# Binding the basic, aromatic face of a DUF4391 domain

## The surface the binder covers

The patch covered by this binder is greasy in the middle and positively charged around the edges. A strand and the loop after it supply an aromatic ring, an isoleucine and a proline. A short helix and neighbouring strands add lysines, a tryptophan and a histidine, and a second loop closes one end. The target is a DUF4391 domain-containing protein from Campylobacterota, and the binder is a 74-residue minibinder. Every structure and every effect on binding described here was computed by a prediction model; none was measured in a laboratory.

Target sequence: MTNFTLPKNSEVNKFIPKQTFIKKISNGKTIFSDIEKITWAYKLSTKTINIPSTNIVEEIHIFDIVLKSKKIPQKALEEIKKLIPYPILFNIKHQDSYCFGISLLNEQKYYFSEWNEDIKFNFIDTNLEKVYQNIIKLFLRNIESITDVSIDFNDTIQLDNKITILTKDIELITKKRDKEKQFNKKTQLNQKLKILQKELKTLINSN

Starting binder sequence: GLTEKEQEEVAEDVLKEFSEEHGKAVDIDPADIKELEEEYAKEAKKQGLDDEKELYKEFLKFMLELQKMMKKNN

Co-folded model of the target and the binder:
Amino acid sequence: MTNFTLPKNSEVNKFIPKQTFIKKISNGKTIFSDIEKITWAYKLSTKTINIPSTNIVEEIHIFDIVLKSKKIPQKALEEIKKLIPYPILFNIKHQDSYCFGISLLNEQKYYFSEWNEDIKFNFIDTNLEKVYQNIIKLFLRNIESITDVSIDFNDTIQLDNKITILTKDIELITKKRDKEKQFNKKTQLNQKLKILQKELKTLINSN
Amino acid sequence: GLTEKEQEEVAEDVLKEFSEEHGKAVDIDPADIKELEEEYAKEAKKQGLDDEKELYKEFLKFMLELQKMMKKNN
């Protein structure tokens, strides 16, 4: 099984000593304590995969992160990202288990796959910014069934966020309704749920 | 192990080669070399790299590439 179909020229496969990051980070020893090994696995650039860069995405990197436990060390990944100004796809491993992580540029929004989720990454497009966007889209749970390819990337992120928030709100209000004993309050919660469910249906069907 | 003189000679050659390739002088932060080298060498020996001179050369080249990738602290 190969999650990464990439040219040999893009392979780096070099061990990164954890002290490379720990020394530059307050409380770095504690933050990195669950990480066993960091490897710079791939460098995706015009020179290594023959895909043009943009001013926004000049390079994309893949880091292998071997963990001591199945607990994702998001703070450590955040600190690595602060020190490296390029998108990084984290290939996270613990024993025979794996998952993937990636962040938006210029935001503190991180996406993680489920453990052992079979993701087929495609690193081919007209430029590296689109390659990066295609990678991010594989992590967007709420829009996998939405097929309108004309939606701008930023609008796609916003739609996924709206659906996530709305779904969470529906779940919370459903729980409140199910626990509510007073008929009047239960009816008010039902009315609110109906409105939210209609809004969710509209978002999904608007393409 | 390599002597300090051997390490200096290897470092001079690597720094010259890297500087010529990138068109300007580069240097390595001395505070990073010793601790990072020990950690790097421990992992490399697990993978069967026995040539200490080649290991040190690869380590220095890799550290220079990491410095290039990472944000500047100016």

Two binder helices do the work. In the starting model, helix 2 lay along target residues Phe15 to Lys23, with Glu43 reaching Lys37. Helix 3 ran from Lys14 past Ile16 and Trp40 to His61 and the loop at Ile84 to Tyr86. Each round below changed the parent sequence, meaning the best design so far, and a variant replaced it only if predicted to bind better.

## Helix 2 along Phe15, Pro17 and Lys23

The first round made one swap in the middle of helix 2, Glu39Ile. It was a poorer predicted binder, so the parent sequence stayed. Glu39 had rested against the target's Phe15 and Pro17, and its side chain had hydrogen bonded to the backbone of Lys18. Isoleucine cannot make that hydrogen bond, a possible cost, but the model could not place the new side chain reliably, so the contacts do not settle the matter.

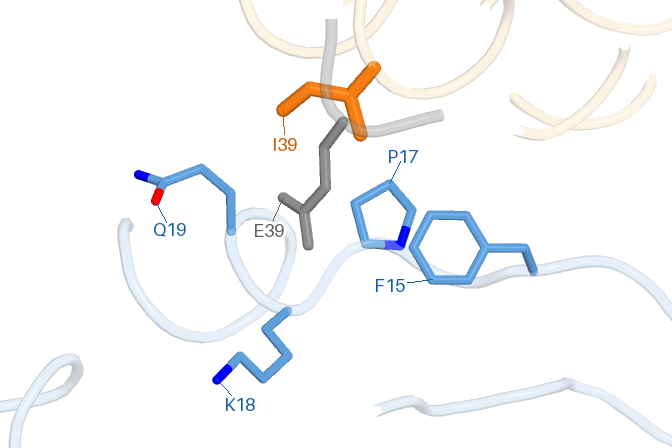
Glu39Ile, with the old side chain in gray, the new one in orange and target residues Phe15, Pro17, Lys18 and Gln19 in blue. Throughout, dashed lines are the polar contacts of just the one model drawn; the text goes by what most predictions agree on, which may be fewer bonds.

The next round tried Asp32Pro, near the start of helix 2. The variant was predicted to bind more weakly, and the parent sequence was kept. Asp32 had formed a salt bridge with the target's Lys23, whereas proline hardly reached that lysine. The loss of a negative charge opposite a positive one probably contributed. Glu39 also lost its hydrogen bond to the Lys18 backbone.

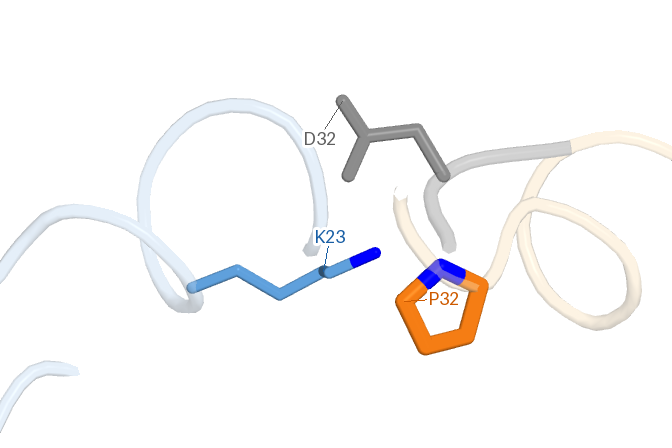
Asp32Pro beside target residue Lys23.

Glu39Asp + Glu65Phe came next, one swap on each helix. Predicted affinity decreased sharply, and the parent sequence stood. Aspartate keeps the charge of Glu39 but is shorter, which may have put the Lys18 backbone out of reach. Glu65 had made only slight contact with Trp40. Neither new side chain could be placed with confidence, so the damage cannot be divided between them.

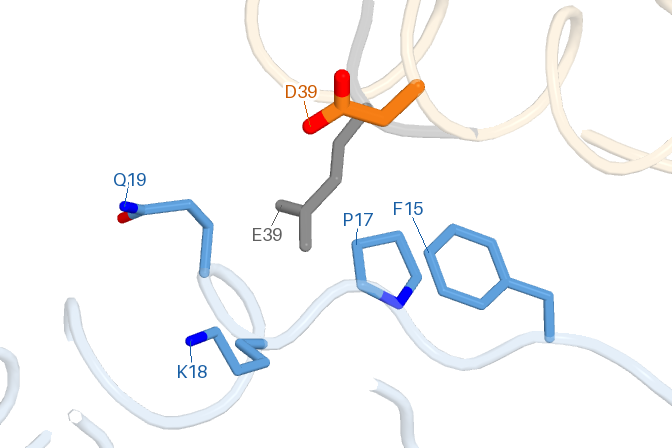
Glu39Asp near target residues Phe15, Pro17, Lys18 and Gln19.

Tyr40Met then changed the residue next door. This was expected to be a much weaker binder, and it was not carried forward. Tyr40 had rested on the target's Pro17; the methionine had no dependable position in the model. A plausible reading is that this spot favors an aromatic ring, which methionine lacks.

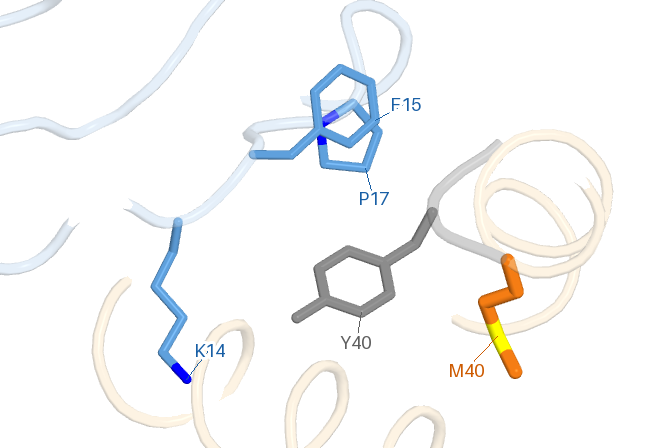
Tyr40Met, the variant laid onto the earlier design's pose, with target residues Lys14, Phe15 and Pro17.

## Helix 3 over Lys14, Ile16 and Trp40

The following round paired Glu52Pro + Phe62Met, both on helix 3. The double variant was a better predicted binder and became the new parent sequence. Position 52 had no lasting contact with the target before or after. Phe62 had touched Lys14, Phe15, Ile16 and Trp40, while Met62 kept only Lys14. Elsewhere, Tyr40 gained Phe15, Met69 lost Phe63 and Met70 lost Thr20. With fewer contacts overall, the interface does not explain the gain, and the two swaps share the credit.

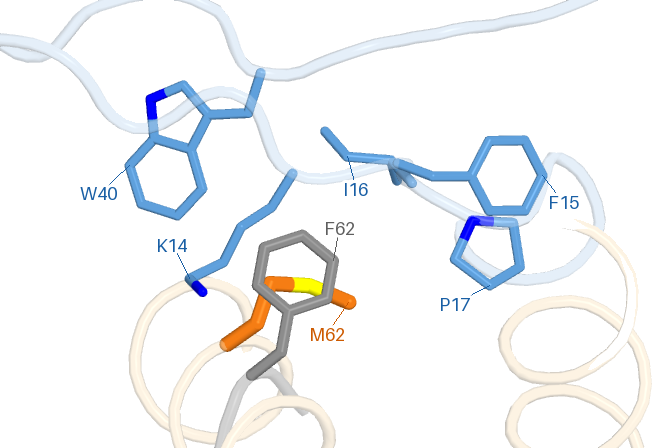
Phe62Met near target residues Lys14, Phe15, Ile16, Pro17 and Trp40.

Glu58Tyr + Met62Phe returned the phenylalanine and changed a residue one helical turn earlier. The pair was predicted to bind far more weakly, so the parent sequence remained. Phe62 recovered its contacts with Lys14, Phe15, Ile16 and Trp40. Tyr58 lay against Lys14 and hydrogen bonded to it, but Glu58's salt bridge was gone. Losing that charge pairing may have hurt, though the round cannot separate the two swaps.

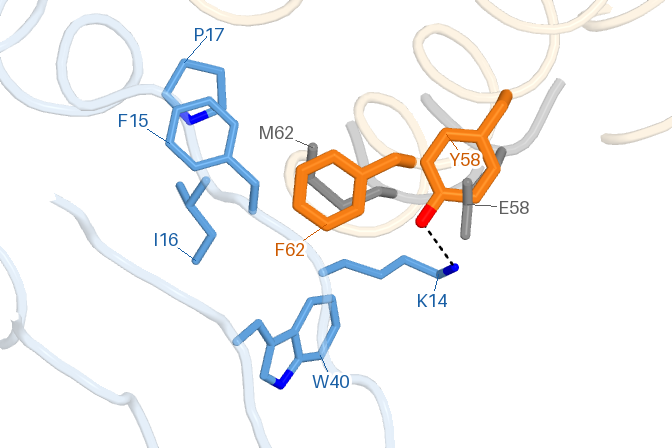
Met62Phe and Glu58Tyr around target residues Lys14, Phe15, Ile16, Pro17 and Trp40.

## Between the helices, from Lys37 to Gln19

Glu43Tyr tested the far end of helix 2 on its own. It was a poorer predicted binder than the parent sequence, which was retained. Glu43 had touched Phe15 and Lys37 and formed a salt bridge with the lysine. Tyrosine kept Phe15 but lost Lys37, probably because a neutral side chain offers that lysine no opposite charge. A new hydrogen bond from Glu39 to the Gln19 backbone did not make up the difference.

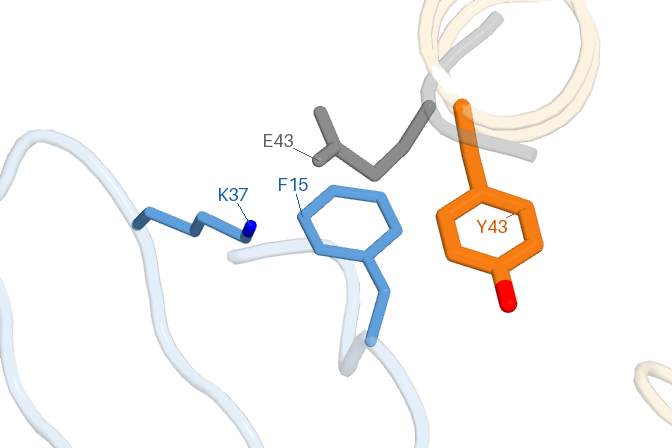
Glu43Tyr near target residues Phe15 and Lys37.

Glu39Leu + Met62Phe followed. Predicted affinity fell by a large margin, and the parent sequence was unchanged. Leu39 touched Pro17 and Gln19 but lost Phe15 and the hydrogen bond to the Lys18 backbone. Phe62 met Lys14, Phe15 and Ile16. Asp32 lost a hydrogen bond between its backbone and Lys23, and the binder's Lys68 came close to the target's Lys43. Repulsion between those like charges may have added to the cost.

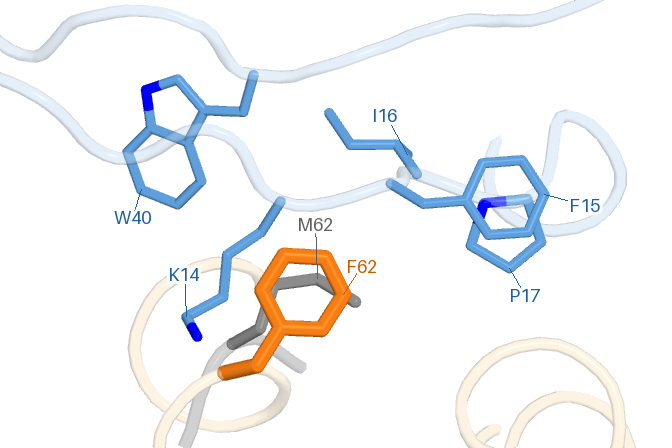
Met62Phe near target residues Lys14, Phe15, Ile16, Pro17 and Trp40.

Leu36His + Met62Phe moved the helix 2 change one turn back. This pair, too, was expected to be a much weaker binder, and the parent sequence held. His36 touched the same residues as Leu36: Pro17, Gln19 and Thr20. Phe62 again met Lys14, Phe15 and Ile16, and Met69 gained Phe63. However, Tyr40 lost both Phe15 and Pro17, a likely part of the loss, and the Asp32 backbone bond to Lys23 vanished.

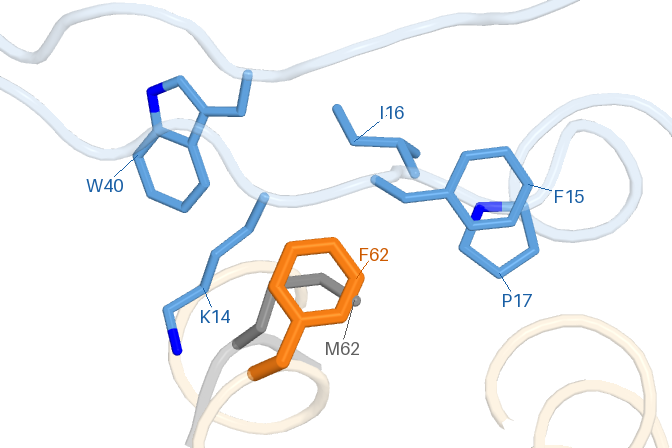
Met62Phe near target residues Lys14, Phe15, Ile16, Pro17 and Trp40.

Glu39Ile + Lys61Arg revisited position 39 in the newer background. The pair was predicted to bind more tightly and became the parent sequence. Ile39 gave up the hydrogen bond to Lys18 but rested on Phe15, Pro17 and Gln19, and a greasy side chain plausibly suits the first two. Position 61 had no lasting target contact with either residue. Glu39Ile alone had looked worse in the starting sequence, so the changed background, Lys61Arg or both may matter.

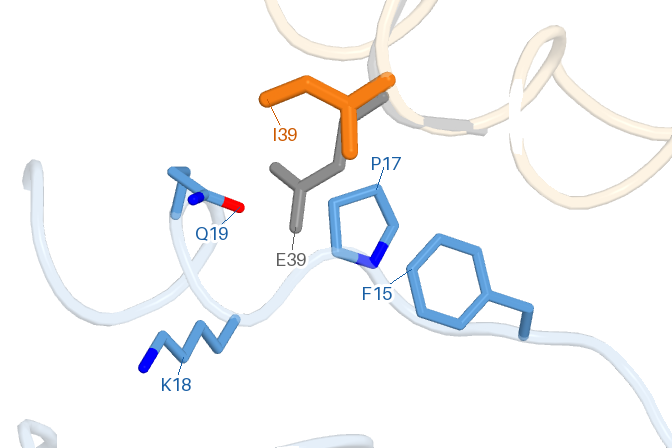
Glu39Ile near target residues Phe15, Pro17, Lys18 and Gln19.

## The end of helix 3 and the Leu36 ridge

Met69Ser + Met70Ala trimmed two neighbours near the end of helix 3. Predicted affinity decreased greatly, and the parent sequence stayed in place. Met69 had covered Trp40, His61, Ile84 and Tyr86; Met70 had covered Phe21, Lys24 and Leu83. The replacements could not be positioned reliably. Both are smaller, so lost greasy contact is a reasonable inference for the pair, not for either one alone.

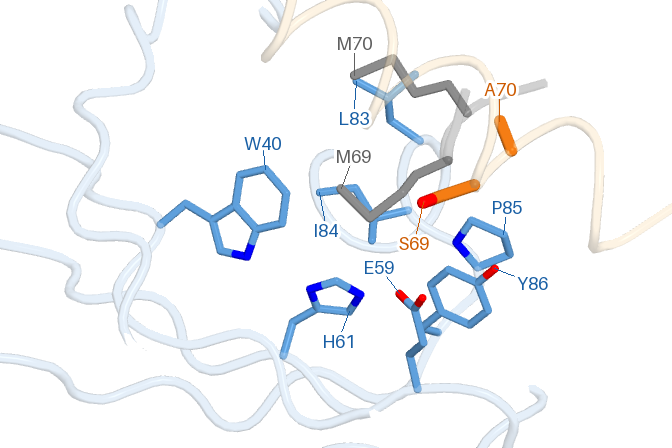
Met69Ser and Met70Ala near target residues Trp40, Glu59, His61, Leu83, Ile84, Pro85 and Tyr86.

Leu36His + Ile39Leu changed two helix 2 residues together. The result was a far poorer predicted binder, and neither swap was kept. His36 touched Pro17 and Gln19 where Leu36 had met Gln19 and Thr20, while Leu39 kept only Phe15 of Ile39's three partners. Asp32 exchanged its backbone hydrogen bond with Lys23 for a salt bridge. Tyr40 again lost Phe15 and Pro17, which probably weighed against the variant.

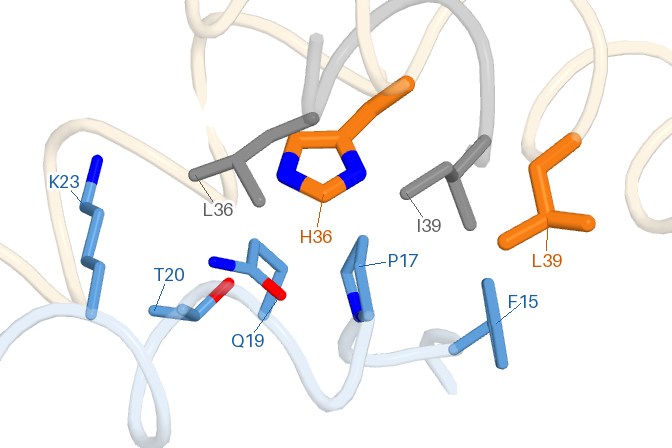
Leu36His and Ile39Leu near target residues Phe15, Pro17, Gln19, Thr20 and Lys23.

Leu36Ala + Met70Gly cut back one side chain on each helix. The variant was predicted to bind much more weakly, leaving the parent sequence as it was. Leu36 had rested on Gln19 and Thr20, and Met70 on Phe21, Lys24 and Leu83. Neither replacement had a trustworthy position. Alanine is small and glycine has no side chain, so less greasy surface is the likeliest shared cause.

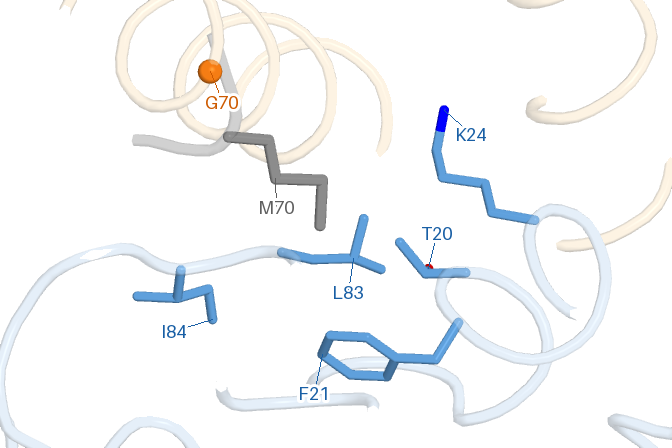
Met70Gly near target residues Thr20, Phe21, Lys24, Leu83 and Ile84.

## Position 62 and the surrounding contacts

Met62Leu was a single swap at the centre of helix 3. It was a better predicted binder and became the parent sequence, and here the credit belongs to one change. Met62 had touched Lys14 and Ile16; Leu62 touched Ile16 and Trp40. The gain came despite the loss of Glu65's salt bridge with Lys43 and Leu66's contact with Trp40. A compact, greasy side chain may simply suit Ile16 and Trp40 better.

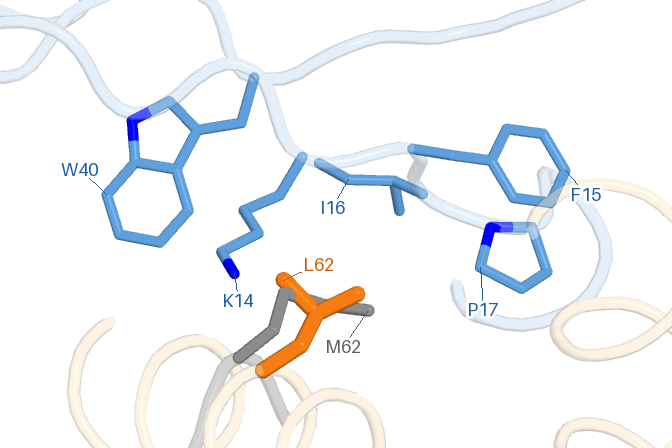
Met62Leu near target residues Lys14, Phe15, Ile16, Pro17 and Trp40.

Glu43His + Leu62Phe altered both helices. Predicted affinity dropped heavily, and the parent sequence was retained. His43 kept Phe15 but lost Lys37, and Phe62 exchanged Trp40 for Lys14 while keeping Ile16. Met69 gained Phe63, but Ile39 and Tyr40 both lost Phe15, and Asp32's backbone bond to Lys23 disappeared. Removing the acid opposite Lys37 is one probable cost among several.

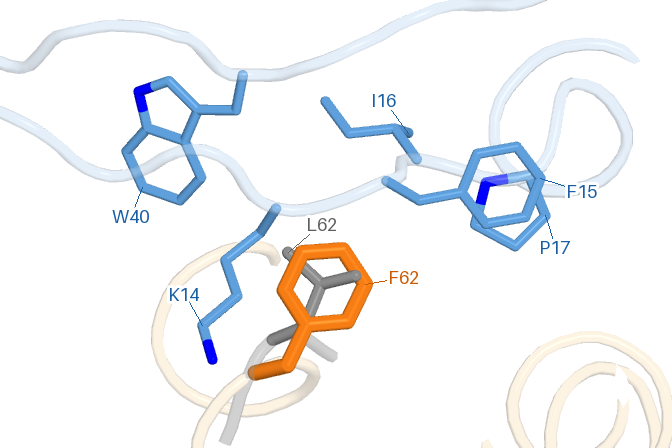
Leu62Phe near target residues Lys14, Phe15, Ile16, Pro17 and Trp40.

Leu36Ala + Glu43Val worked on helix 2 alone. It was expected to be a far weaker binder and was set aside. Leu36 had covered Gln19 and Thr20, and Glu43 had held Lys37 by a salt bridge while touching Phe15. Neither new side chain was placed dependably. Valine carries no charge to pair with Lys37, which may explain part of the drop.

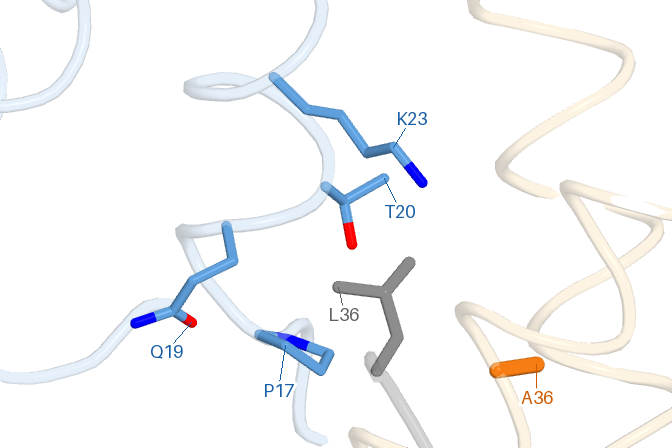
Leu36Ala, the variant laid onto the earlier design's pose, with target residues Pro17, Gln19, Thr20 and Lys23.

Glu35Thr + Tyr40Arg came next. The pair was predicted to bind much less tightly, and the parent sequence persisted. Position 35 had no lasting target contact in either version. Tyr40 had rested on Phe15 and Pro17, but Arg40 held on to nothing. Leu36 also lost Gln19 and Thr20, and Asp32 exchanged its backbone bond with Lys23 for a salt bridge. New contacts from Phe59 to Phe15 and Leu66 to Trp40 did not compensate. Arginine lacks the aromatic ring and adds positive charge near a lysine-rich surface, a plausible handicap.

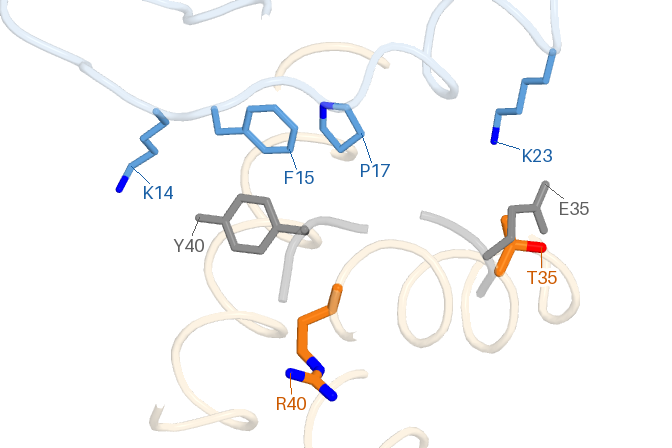
Tyr40Arg and Glu35Thr near target residues Lys14, Phe15, Pro17 and Lys23.

Glu58Asp shortened an acid facing Lys14. Its predicted affinity was essentially unchanged, so the parent sequence was not replaced. Glu58 had made only marginal contact with Lys14, while Asp58 formed a salt bridge. Both carry the same charge, which fits the even result.

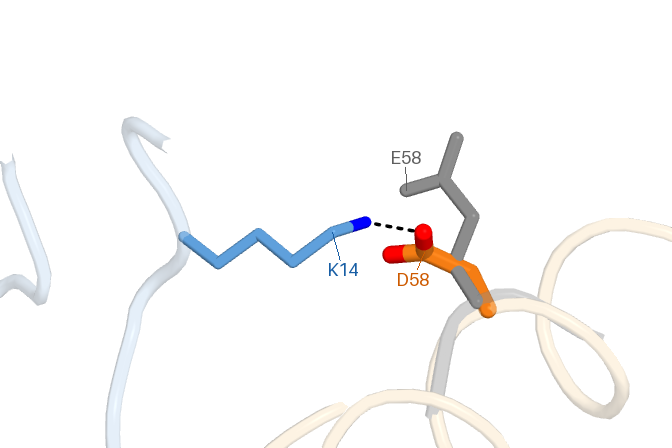
Glu58Asp beside target residue Lys14.

The best design overall was therefore the parent sequence set by Met62Leu. It differs from the start by Glu39Ile, Glu52Pro, Lys61Arg and Phe62Leu, and is predicted to bind far more tightly.

Best binder sequence: GLTEKEQEEVAEDVLKEFSEEHGKAVDIDPADIKELEEIYAKEAKKQGLDDPKELYKEFLRLMLELQKMMKKNN

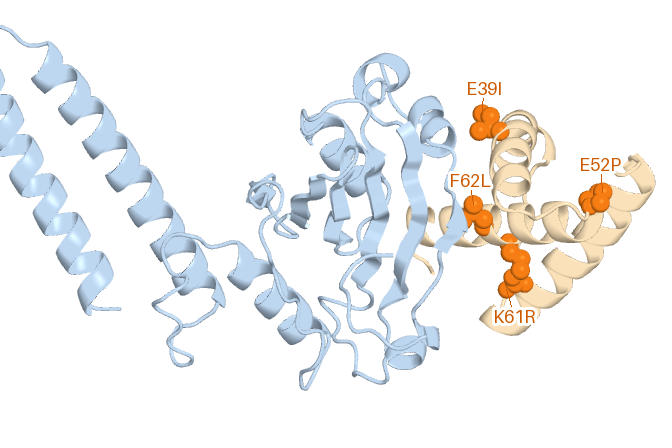
The whole final complex, target in pale blue and binder in pale orange, with the side chains that differ from the start as orange spheres.

## What this target asks of a binder

The predictions favor greasy side chains over the target's middle and acids facing its lysines. On helix 2, position 40 wants tyrosine against Phe15 and Pro17: methionine alone was much worse, and arginine did badly in a pair. Leucine is the safest choice at 36, though histidine and alanine there were tried only alongside other swaps. Position 39 depends on context. Isoleucine lost ground alone in the starting sequence but belonged to a winning pair later, while aspartate and leucine appeared only in losing pairs.

Glutamate at 43 suits Lys37. Tyrosine alone was worse, and histidine and valine fell in pairs. Aspartate at 32 is favored over proline near Lys23, and at 58 either acid serves opposite Lys14.

On helix 3, position 62 favors leucine over methionine beside Ile16 and Trp40. Phenylalanine is best avoided there, although each return to it came with another swap. Methionines at 69 and 70 appear to anchor the far end, over Trp40, His61 and Ile84 and over Phe21 and Leu83. Trimming them looked costly, but never one at a time. Glu52Pro and Lys61Arg sit away from the target, and their separate effects remain unknown.